The target, a type II toxin-antitoxin system RelE/ParE family toxin from the Parcubacteria group, poses a problem of mixed chemistry. Its largely helical site sets hydrophobic side chains among charged and polar ones, so a binder must cover the former without depriving the latter of hydrogen-bond partners. The starting design is a 94-residue minibinder that approaches with its β-strands and loops. Every structure here, and every gain, loss or neutral effect, is a computational estimate rather than a measurement.

Target sequence: MFEISFDSRALKDLQTIPRQSALLLSKVLAIMEGNPFAPELRVKKLEDPLVGYRVRKGDYRILFEVVGKKVFVYAIRHRKDAYR

Starting binder: MEEVRRLAEEVLEEFDLKAKSMVVEQDGRKITANVLVMNEDIMMVMGFDLEGGTIKILAFVLRPKTGEEKRAKFTVPFEEAKEKLIEKLREMLQ

In silico complex, binder last:
Amino acid sequence: MFEISFDSRALKDLQTIPRQSALLLSKVLAIMEGNPFAPELRVKKLEDPLVGYRVRKGDYRILFEVVGKKVFVYAIRHRKDAYR
Amino acid sequence: MEEVRRLAEEVLEEFDLKAKSMVVEQDGRKITANVLVMNEDIMMVMGFDLEGGTIKILAFVLRPKTGEEKRAKFTVPFEEAKEKLIEKLREMLQ
């Protein structure tokens, strides 16, 4: 079981996303508790200079790192915001 | 940093909620806390940012089964934070 936590920046991102995207996010977080790399998430490793991984659901990407049994969500970004 | 952790814990206890995670950090005079509650019925995320006796609080509550969600953002003197947050959460958790 993985422990999920949010960076302050990701908390601010969460305040601005549409309701339907927030619902999709909640489903992603539930899967990540079991396995942040579960096949249905289609996780992709981010390329330098970005760190960690991403999951895309709808118009948003969830950016996270994994250390041991901890998943650290550090950003929730619209796909058009062009973070590499 | 204990004062923000205690605030978060006392508010969660008021609603019989348990944090899945609570990260409290101090950077100089700024204290932040990020709290996640996640169970079958709700996902709740709270952010606390205390600096200079004033605390900024973000709250987000989502009910995964219905998609109902509510959001709150407010800034108050720290001594008013508990009562204000409980008032807001009573509205959001109904």
């Amino acid at each position: 079981m993985f422990e999920i936590s949010f960076d302050s920046r990701a908390l601010k991102d969460l305040q601005t996303i549409p309701r339907q995207s927030a619902l999709l996010l909640s489903k992603v977080l539930a899967i990540m508790e079991g396995n942040p790399f579960a096949p249905e998430l289609r996780v992709k490793k981010l390329e330098d200079p970005l760190v960690g991984y991403r999951v895309r659901k709808g118009d948003y990407r969830i950016l996270f790192e994994v250390v041991g049994k901890k998943v650290f969500v550090y950003a929730i970004r619209h796909r058009k915001d062009a973070y590499r | 940093m204990e004062e923000v952790r205690r605030l978060a814990e006392e508010v969660l206890e008021e609603f019989d909620l348990k944090a899945k995670s609570m990260v409290v950090e101090q950077d100089g005079r700024k204290i932040t806390a990020n709290v996640l509650v996640m169970n079958e019925d709700i996902m709740m995320v709270m952010g606390f940012d205390l600096e200079g006796g004033t605390i900024k609080i973000l709250a987000f509550v989502l009910r995964p089964k219905t998609g109902e969600e509510k959001r709150a953002k407010f800034t108050v003197p720290f001594e008013e934070a508990k009562e204000k947050l409980i008032e807001k959460l009573r509205e959001m958790l109904q």

Substitutions are always in the binder. Each candidate is built from and compared with the current lead, initially the starting design.

## Candidate 1

Problem: Do G67S and E69D impair predicted binding?

Solution: No, they improve it. On the binder's fifth strand, Ser67 keeps glycine's backbone hydrogen bond to target Arg19. Asp69 rests against that arginine as glutamate did, but adds a salt bridge, which may help in this pose. Both substitutions are carried forward.

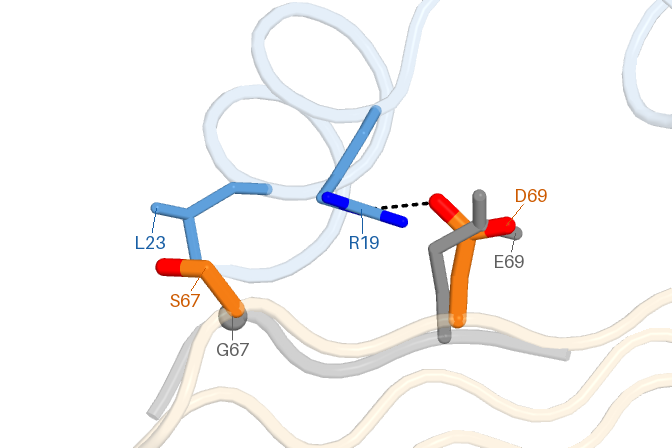
G67S and E69D beside target Arg19 and Leu23, with old side chains gray, new ones orange and target residues blue. Here and below, any dashes link polar atoms that lie close in one sampled model; some don't hold up in repeat predictions, and the text doesn't count them.

## Candidate 2

Problem: Evaluate M38V, L58E, F60H and A72V together: better, worse or equivalent?

Solution: A far worse binder is predicted, with no reliable pose. In the lead, binder Met38 meets target Leu29 and Glu33, Leu58 meets target Lys12 and Gln15, and Phe60 covers target Leu14 and Ala22, while Ala72 is peripheral. Lost hydrophobic coverage is plausible, but no single cause can be assigned.

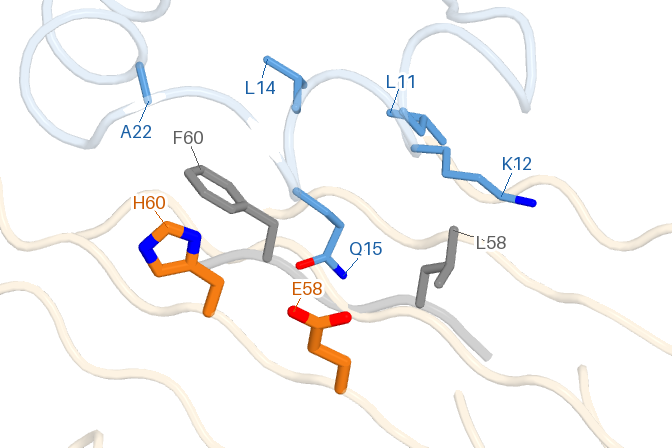
F60H and L58E with target Leu11, Lys12, Leu14, Gln15 and Ala22.

## Candidate 3

Problem: Is the N34F, R71V variant worth synthesizing for tighter binding?

Solution: No, it is predicted to bind far worse, and its placement is uncertain. Binder Asn34, on the second strand, hydrogen-bonds to target Ser8 and the Phe6 backbone. Binder Arg71 bonds to the backbone of target Gln15 and Ile17. Neither replacement side chain can make such bonds, which may explain the loss.

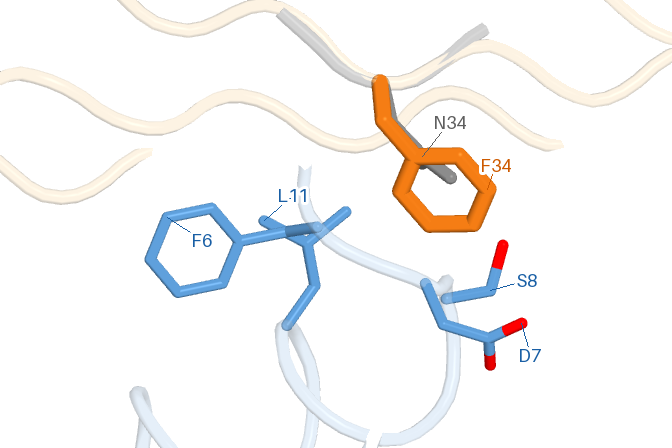
N34F laid onto the earlier design's pose, near target Phe6, Asp7, Ser8 and Leu11.

## Candidate 4

Problem: Are N34Q and L58F bad news for binding?

Solution: Yes, predicted binding suffers badly. Binder Gln34 retains an amide but loses asparagine's hydrogen bonds, perhaps because it is longer. Phe58 trades contact with target Lys12 for Leu14, and neighbouring binder Ala59 loses its backbone bond to target Gln15.

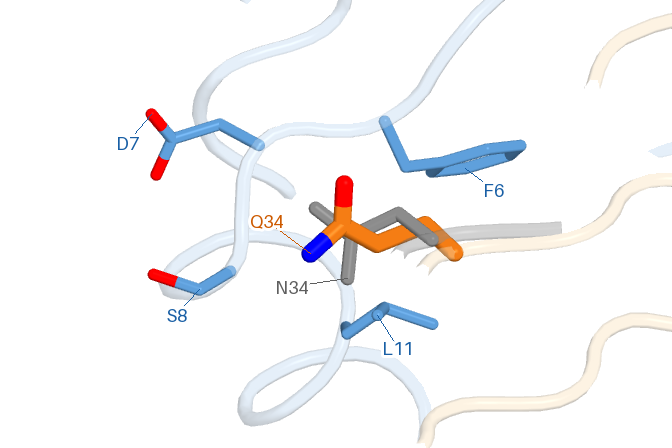
N34Q with target Phe6, Asp7, Ser8 and Leu11.

## Candidate 5

Problem: Do F60R and P64I weaken modelled binding?

Solution: No, they strengthen it. On the binder's fourth strand, Phe60 lay against target Leu14 and Ala22, whereas Arg60 hydrogen-bonds to the backbone of target Leu14, Gln15 and Ile17. Carbonyls exposed at a helix end are good partners for arginine, so this is the likely contributor, though it is not isolated. Loop residue Ile64, like the proline, only grazes the target.

The pose also shifts: binder Ser21 leaves the target's first strand, Val23 and Glu25 reach target Ser8, and Leu36 gains target Leu11. Both substitutions join the current lead.

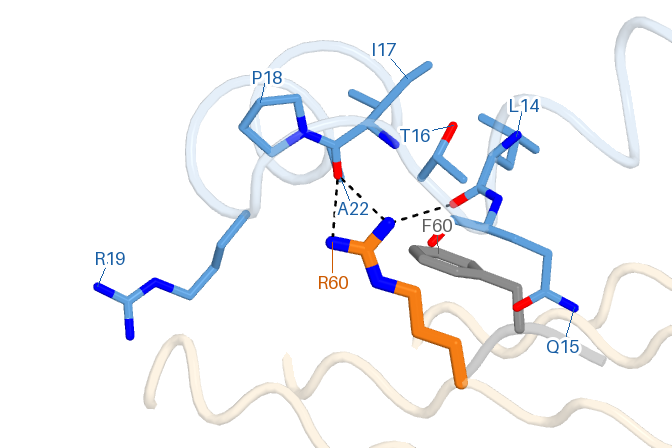
F60R beside target Leu14 through Arg19 and Ala22.

## Candidate 6

Problem: How does a variant with G47Q, L62R, S67I and R71M compare with the current lead?

Solution: It is predicted to be far worse, and no dependable complex emerges. Binder Leu62 had nestled against target Arg19, Ala22 and Leu23, where another positive charge may be unwelcome. Methionine cannot reproduce binder Arg71's bond to the target Gln15 backbone. Binder positions 47 and 67 had little contact to lose.

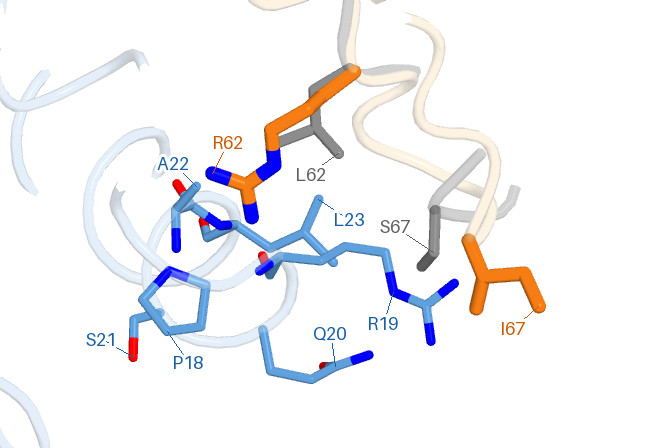
L62R and S67I laid onto the earlier design's pose, near target Pro18 through Leu23.

## Candidate 7

Problem: Would K20L, M38L, L62F and D69T be worth making together?

Solution: No, much weaker binding is expected. Binder loop residue Lys20 formed a salt bridge with target Glu33, which leucine cannot, and Thr69 largely loses aspartate's contact with target Arg19. Binder Leu38 adds target Ser26 to Leu29, and Phe62 keeps leucine's partners. The lost charged contacts are suspects, without proof.

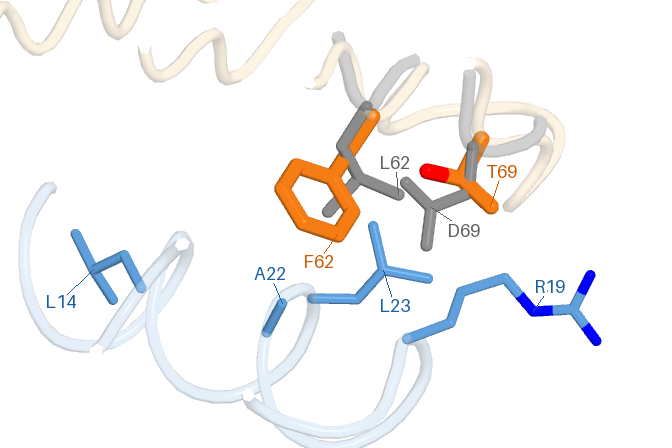
L62F and D69T with target Leu14, Arg19, Ala22 and Leu23.

## Candidate 8

Problem: Do V23T and E25D spell trouble for binding?

Solution: No, the predicted effect is about neutral. Binder Thr23, similar in shape to valine, still touches target Ser8. The shorter Asp25 loses glutamate's hydrogen bond to that serine, suggesting the bond is dispensable. The current lead stays.

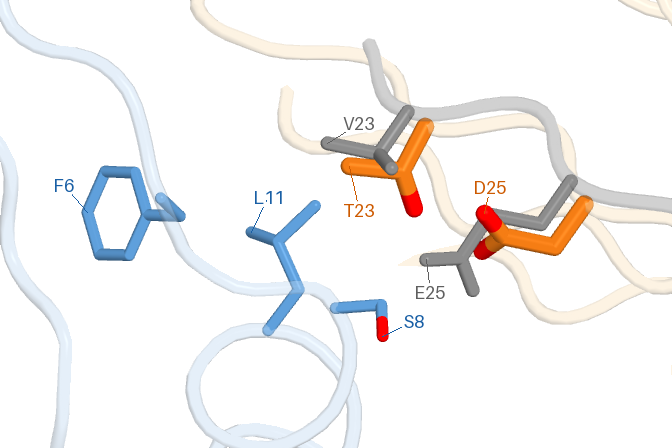
V23T and E25D with target Phe6, Ser8 and Leu11.

## Candidate 9

Problem: Do N34Y, V45W, L58M and R60H impair predicted binding?

Solution: Yes, severely. Binder Tyr34 extends to target Lys12 and Gln15, and Trp45 reaches target Ala22 and bonds to the Leu14 backbone. However, His60 loses all of arginine's hydrogen bonds, and binder positions 45, 58 and 71 lose theirs to target Gln15. Added bulk apparently cannot replace this network.

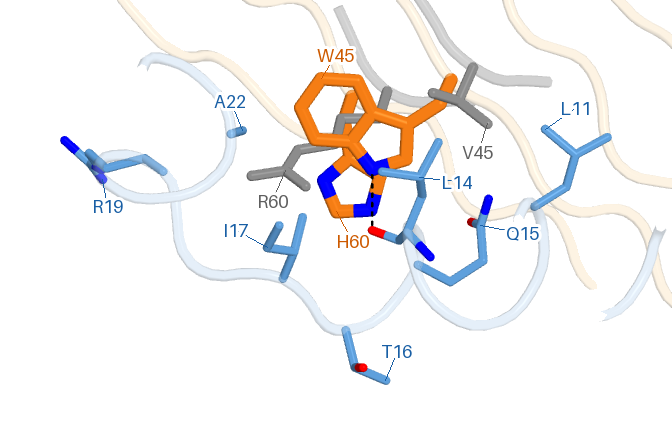
V45W and R60H with target Leu11, Leu14 through Ile17, Arg19 and Ala22.

## Candidate 10

Problem: Evaluate E25D, V45I, L62F and S67N: better, worse or equivalent?

Solution: Far worse, by prediction. Binder Ile45 still meets target Leu14 and Gln15 but loses valine's backbone bond to Gln15. Asp25 again drops the bond to target Ser8, Phe62 keeps leucine's partners, and Asn67 gains contact with target Arg19. These modest changes do not readily explain so large a loss.

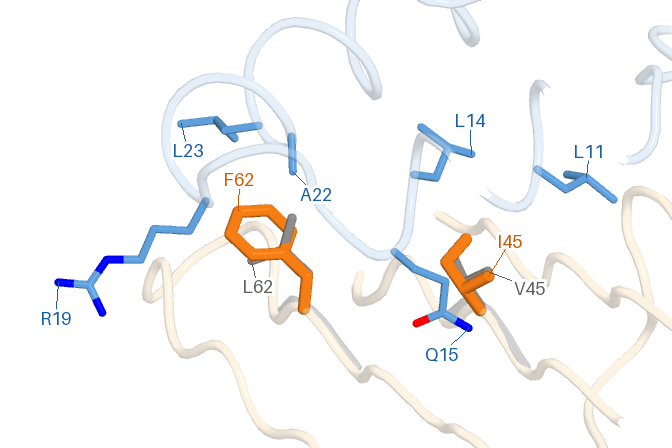
V45I and L62F with target Leu11, Leu14, Gln15, Arg19, Ala22 and Leu23.

## Candidate 11

Problem: Does the V23F, N34D, L36I, L58N variant merit synthesis for tighter binding?

Solution: No, it is predicted to bind worse. Binder Phe23 spreads over target Phe6, Asp7 and Ser8, and Asp34 gains a bond to target Ser8 and a salt bridge with Lys12. Yet Ile36 loses target Leu14, and Asn58 keeps only its backbone bond to target Gln15. Poorer packing may outweigh the additions.

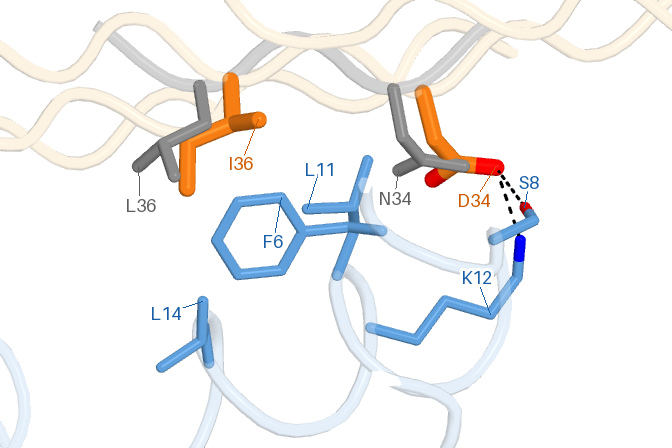
N34D and L36I with target Phe6, Ser8, Leu11, Lys12 and Leu14.

## Candidate 12

Problem: Are M46V and L62T bad news for binding?

Solution: Yes, modelled binding declines. Binder position 46 only skims target Gln15 either way. The smaller, more polar Thr62 keeps target Leu23 but gives up Arg19 and Ala22, making reduced coverage the likelier cause.

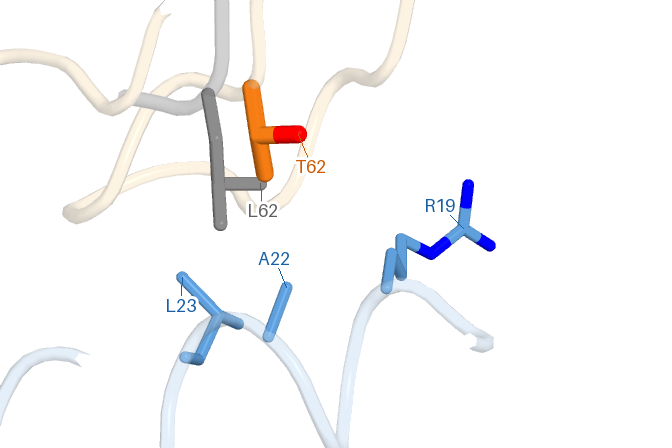
L62T with target Arg19, Ala22 and Leu23.

## Candidate 13

Problem: Do N34R, G47A, L62N and S67H harm predicted binding?

Solution: Yes, greatly. Binder Arg34 widens its contacts but brings a positive charge close to target Lys12, while Asn62 pulls away from leucine's partners. Both may hurt. Ala47 remains marginal, His67 gains target Leu23 and a backbone bond to Arg19, and binder Leu58 loses its bond to target Gln15.

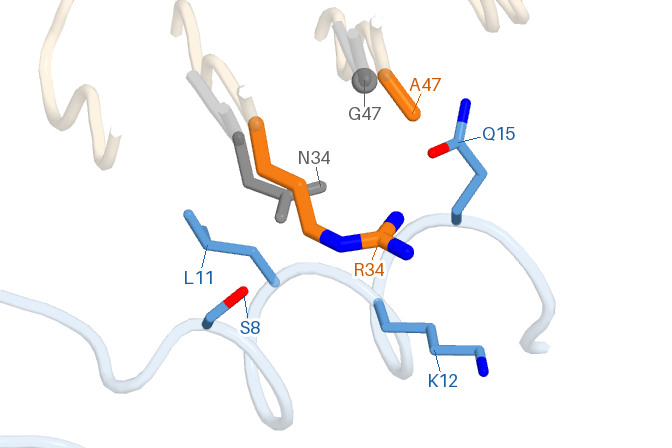
N34R and G47A with target Ser8, Leu11, Lys12 and Gln15.

## Candidate 14

Problem: Is the M46K, L62A variant better, worse or equivalent?

Solution: Far worse in the model. Binder Lys46 stays peripheral, while Ala62 abandons target Ala22 and Leu23 and scarcely reaches Arg19. The loss exceeds that with threonine, consistent with a need to fill this space, although the differing substitutions at position 46 could contribute.

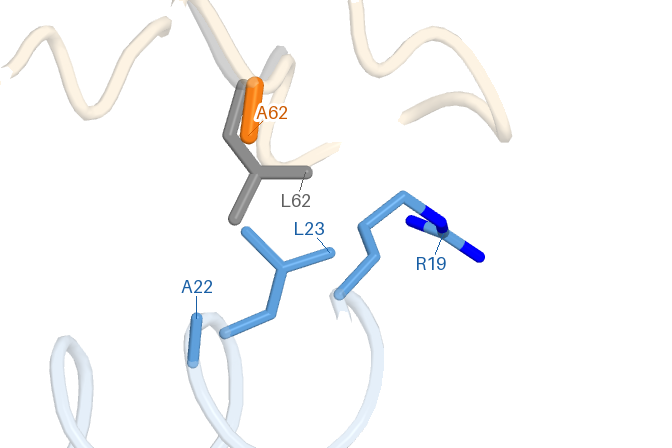
L62A with target Arg19, Ala22 and Leu23.

## Candidate 15

Problem: Is a binder with L36A and R60K worth making?

Solution: No, predicted binding falls sharply. Binder Ala36 gives up nearly all of leucine's contact with target Phe6, Leu11 and Leu14. Lys60 preserves the charge but bonds only to the target Ile17 backbone, and binder Val45, Leu58 and Arg71 lose their bonds to target Gln15. Arginine's branched tip may matter, but the effects cannot be separated.

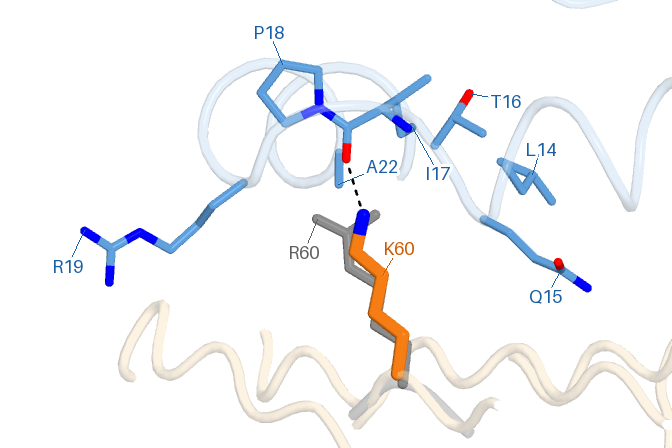
R60K beside target Leu14 through Arg19 and Ala22.

## Candidate 16

Problem: Do K20L and L36Y spell trouble for binding?

Solution: Yes, a large loss is predicted. Binder Leu20 again forfeits the salt bridge with target Glu33. Tyr36 keeps leucine's partners and adds target Leu29. Both K20L candidates fare badly, which implicates the bridge, though tyrosine's bulk and hydroxyl could also be costly.

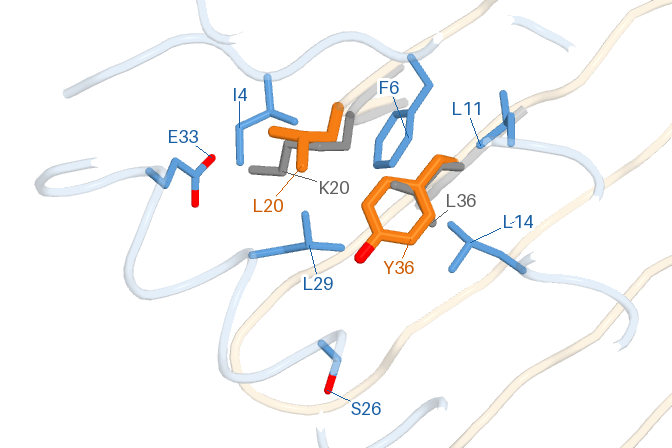
L36Y and K20L with target Ile4, Phe6, Leu11, Leu14, Ser26, Leu29 and Glu33.

## Candidate 17

Problem: Do V23P, M43F, S67G and D69E impair predicted binding?

Solution: No, they improve it. On the binder's third strand, Met43 only brushed the target, whereas Phe43 lies against target Leu14, Ser26 and Leu29, plausibly filling a largely hydrophobic gap. Binder Pro23 adds target Leu11 to its Ser8 contact. The other two substitutions restore starting residues: Gly67 regains the backbone bond to target Arg19, and Glu69 stays against it. Binder Asn34 replaces Glu25 in bonding to target Ser8, while Leu36 loses target Leu14. Credit belongs to the set, and all four are kept.

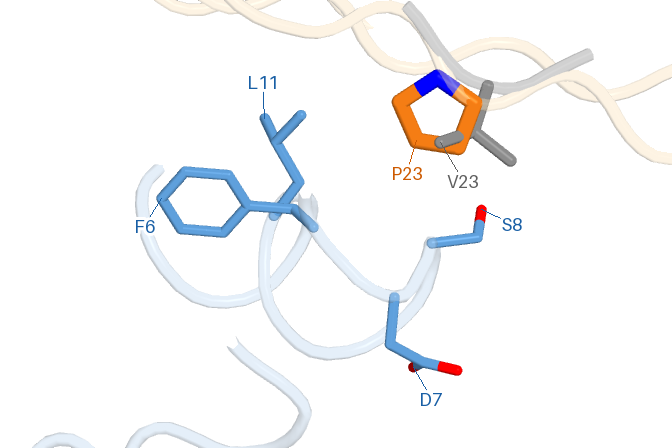
V23P with target Phe6, Asp7, Ser8 and Leu11.

## The resulting design

Candidate 17 is the best overall, with a confidently modelled interface and far better predicted binding than the start. Its net substitutions are V23P, M43F, F60R and P64I.

Final binder: MEEVRRLAEEVLEEFDLKAKSMPVEQDGRKITANVLVMNEDIFMVMGFDLEGGTIKILARVLRIKTGEEKRAKFTVPFEEAKEKLIEKLREMLQ

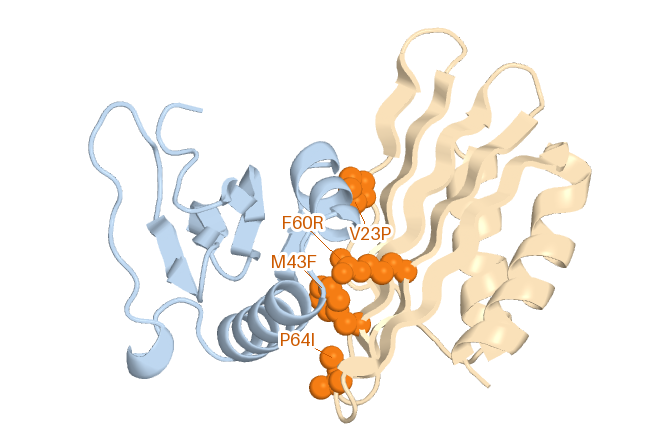
The final complex, with the target pale blue, the binder pale orange and side chains that differ from the start as orange spheres.

## What this target wants

Since every candidate combines substitutions, preferences at single positions remain inferences. The predictions favor arginine at binder position 60, bonding to the backbone around target Leu14 and Ile17, with binder Val45, Leu58 and Arg71 securing target Gln15. They favor hydrophobic side chains of fitting size nearby: binder Leu36 against target Phe6 and Leu11, Phe43 against target Leu14 and Leu29, Pro23 against target Leu11, and Leu62 against target Ala22 and Leu23. At the edges, they favor binder Lys20 paired with target Glu33, compact polar Asn34 beside target Ser8, and an acidic residue at binder position 69 beside target Arg19.

They disfavor shrinking binder Leu36 or Leu62, replacing Arg60 with lysine or histidine, removing the charge of Lys20, and putting bulky or positive side chains at binder position 34. Extra contacts are not expected to help when they come at the expense of the hydrogen bonds around target Gln15.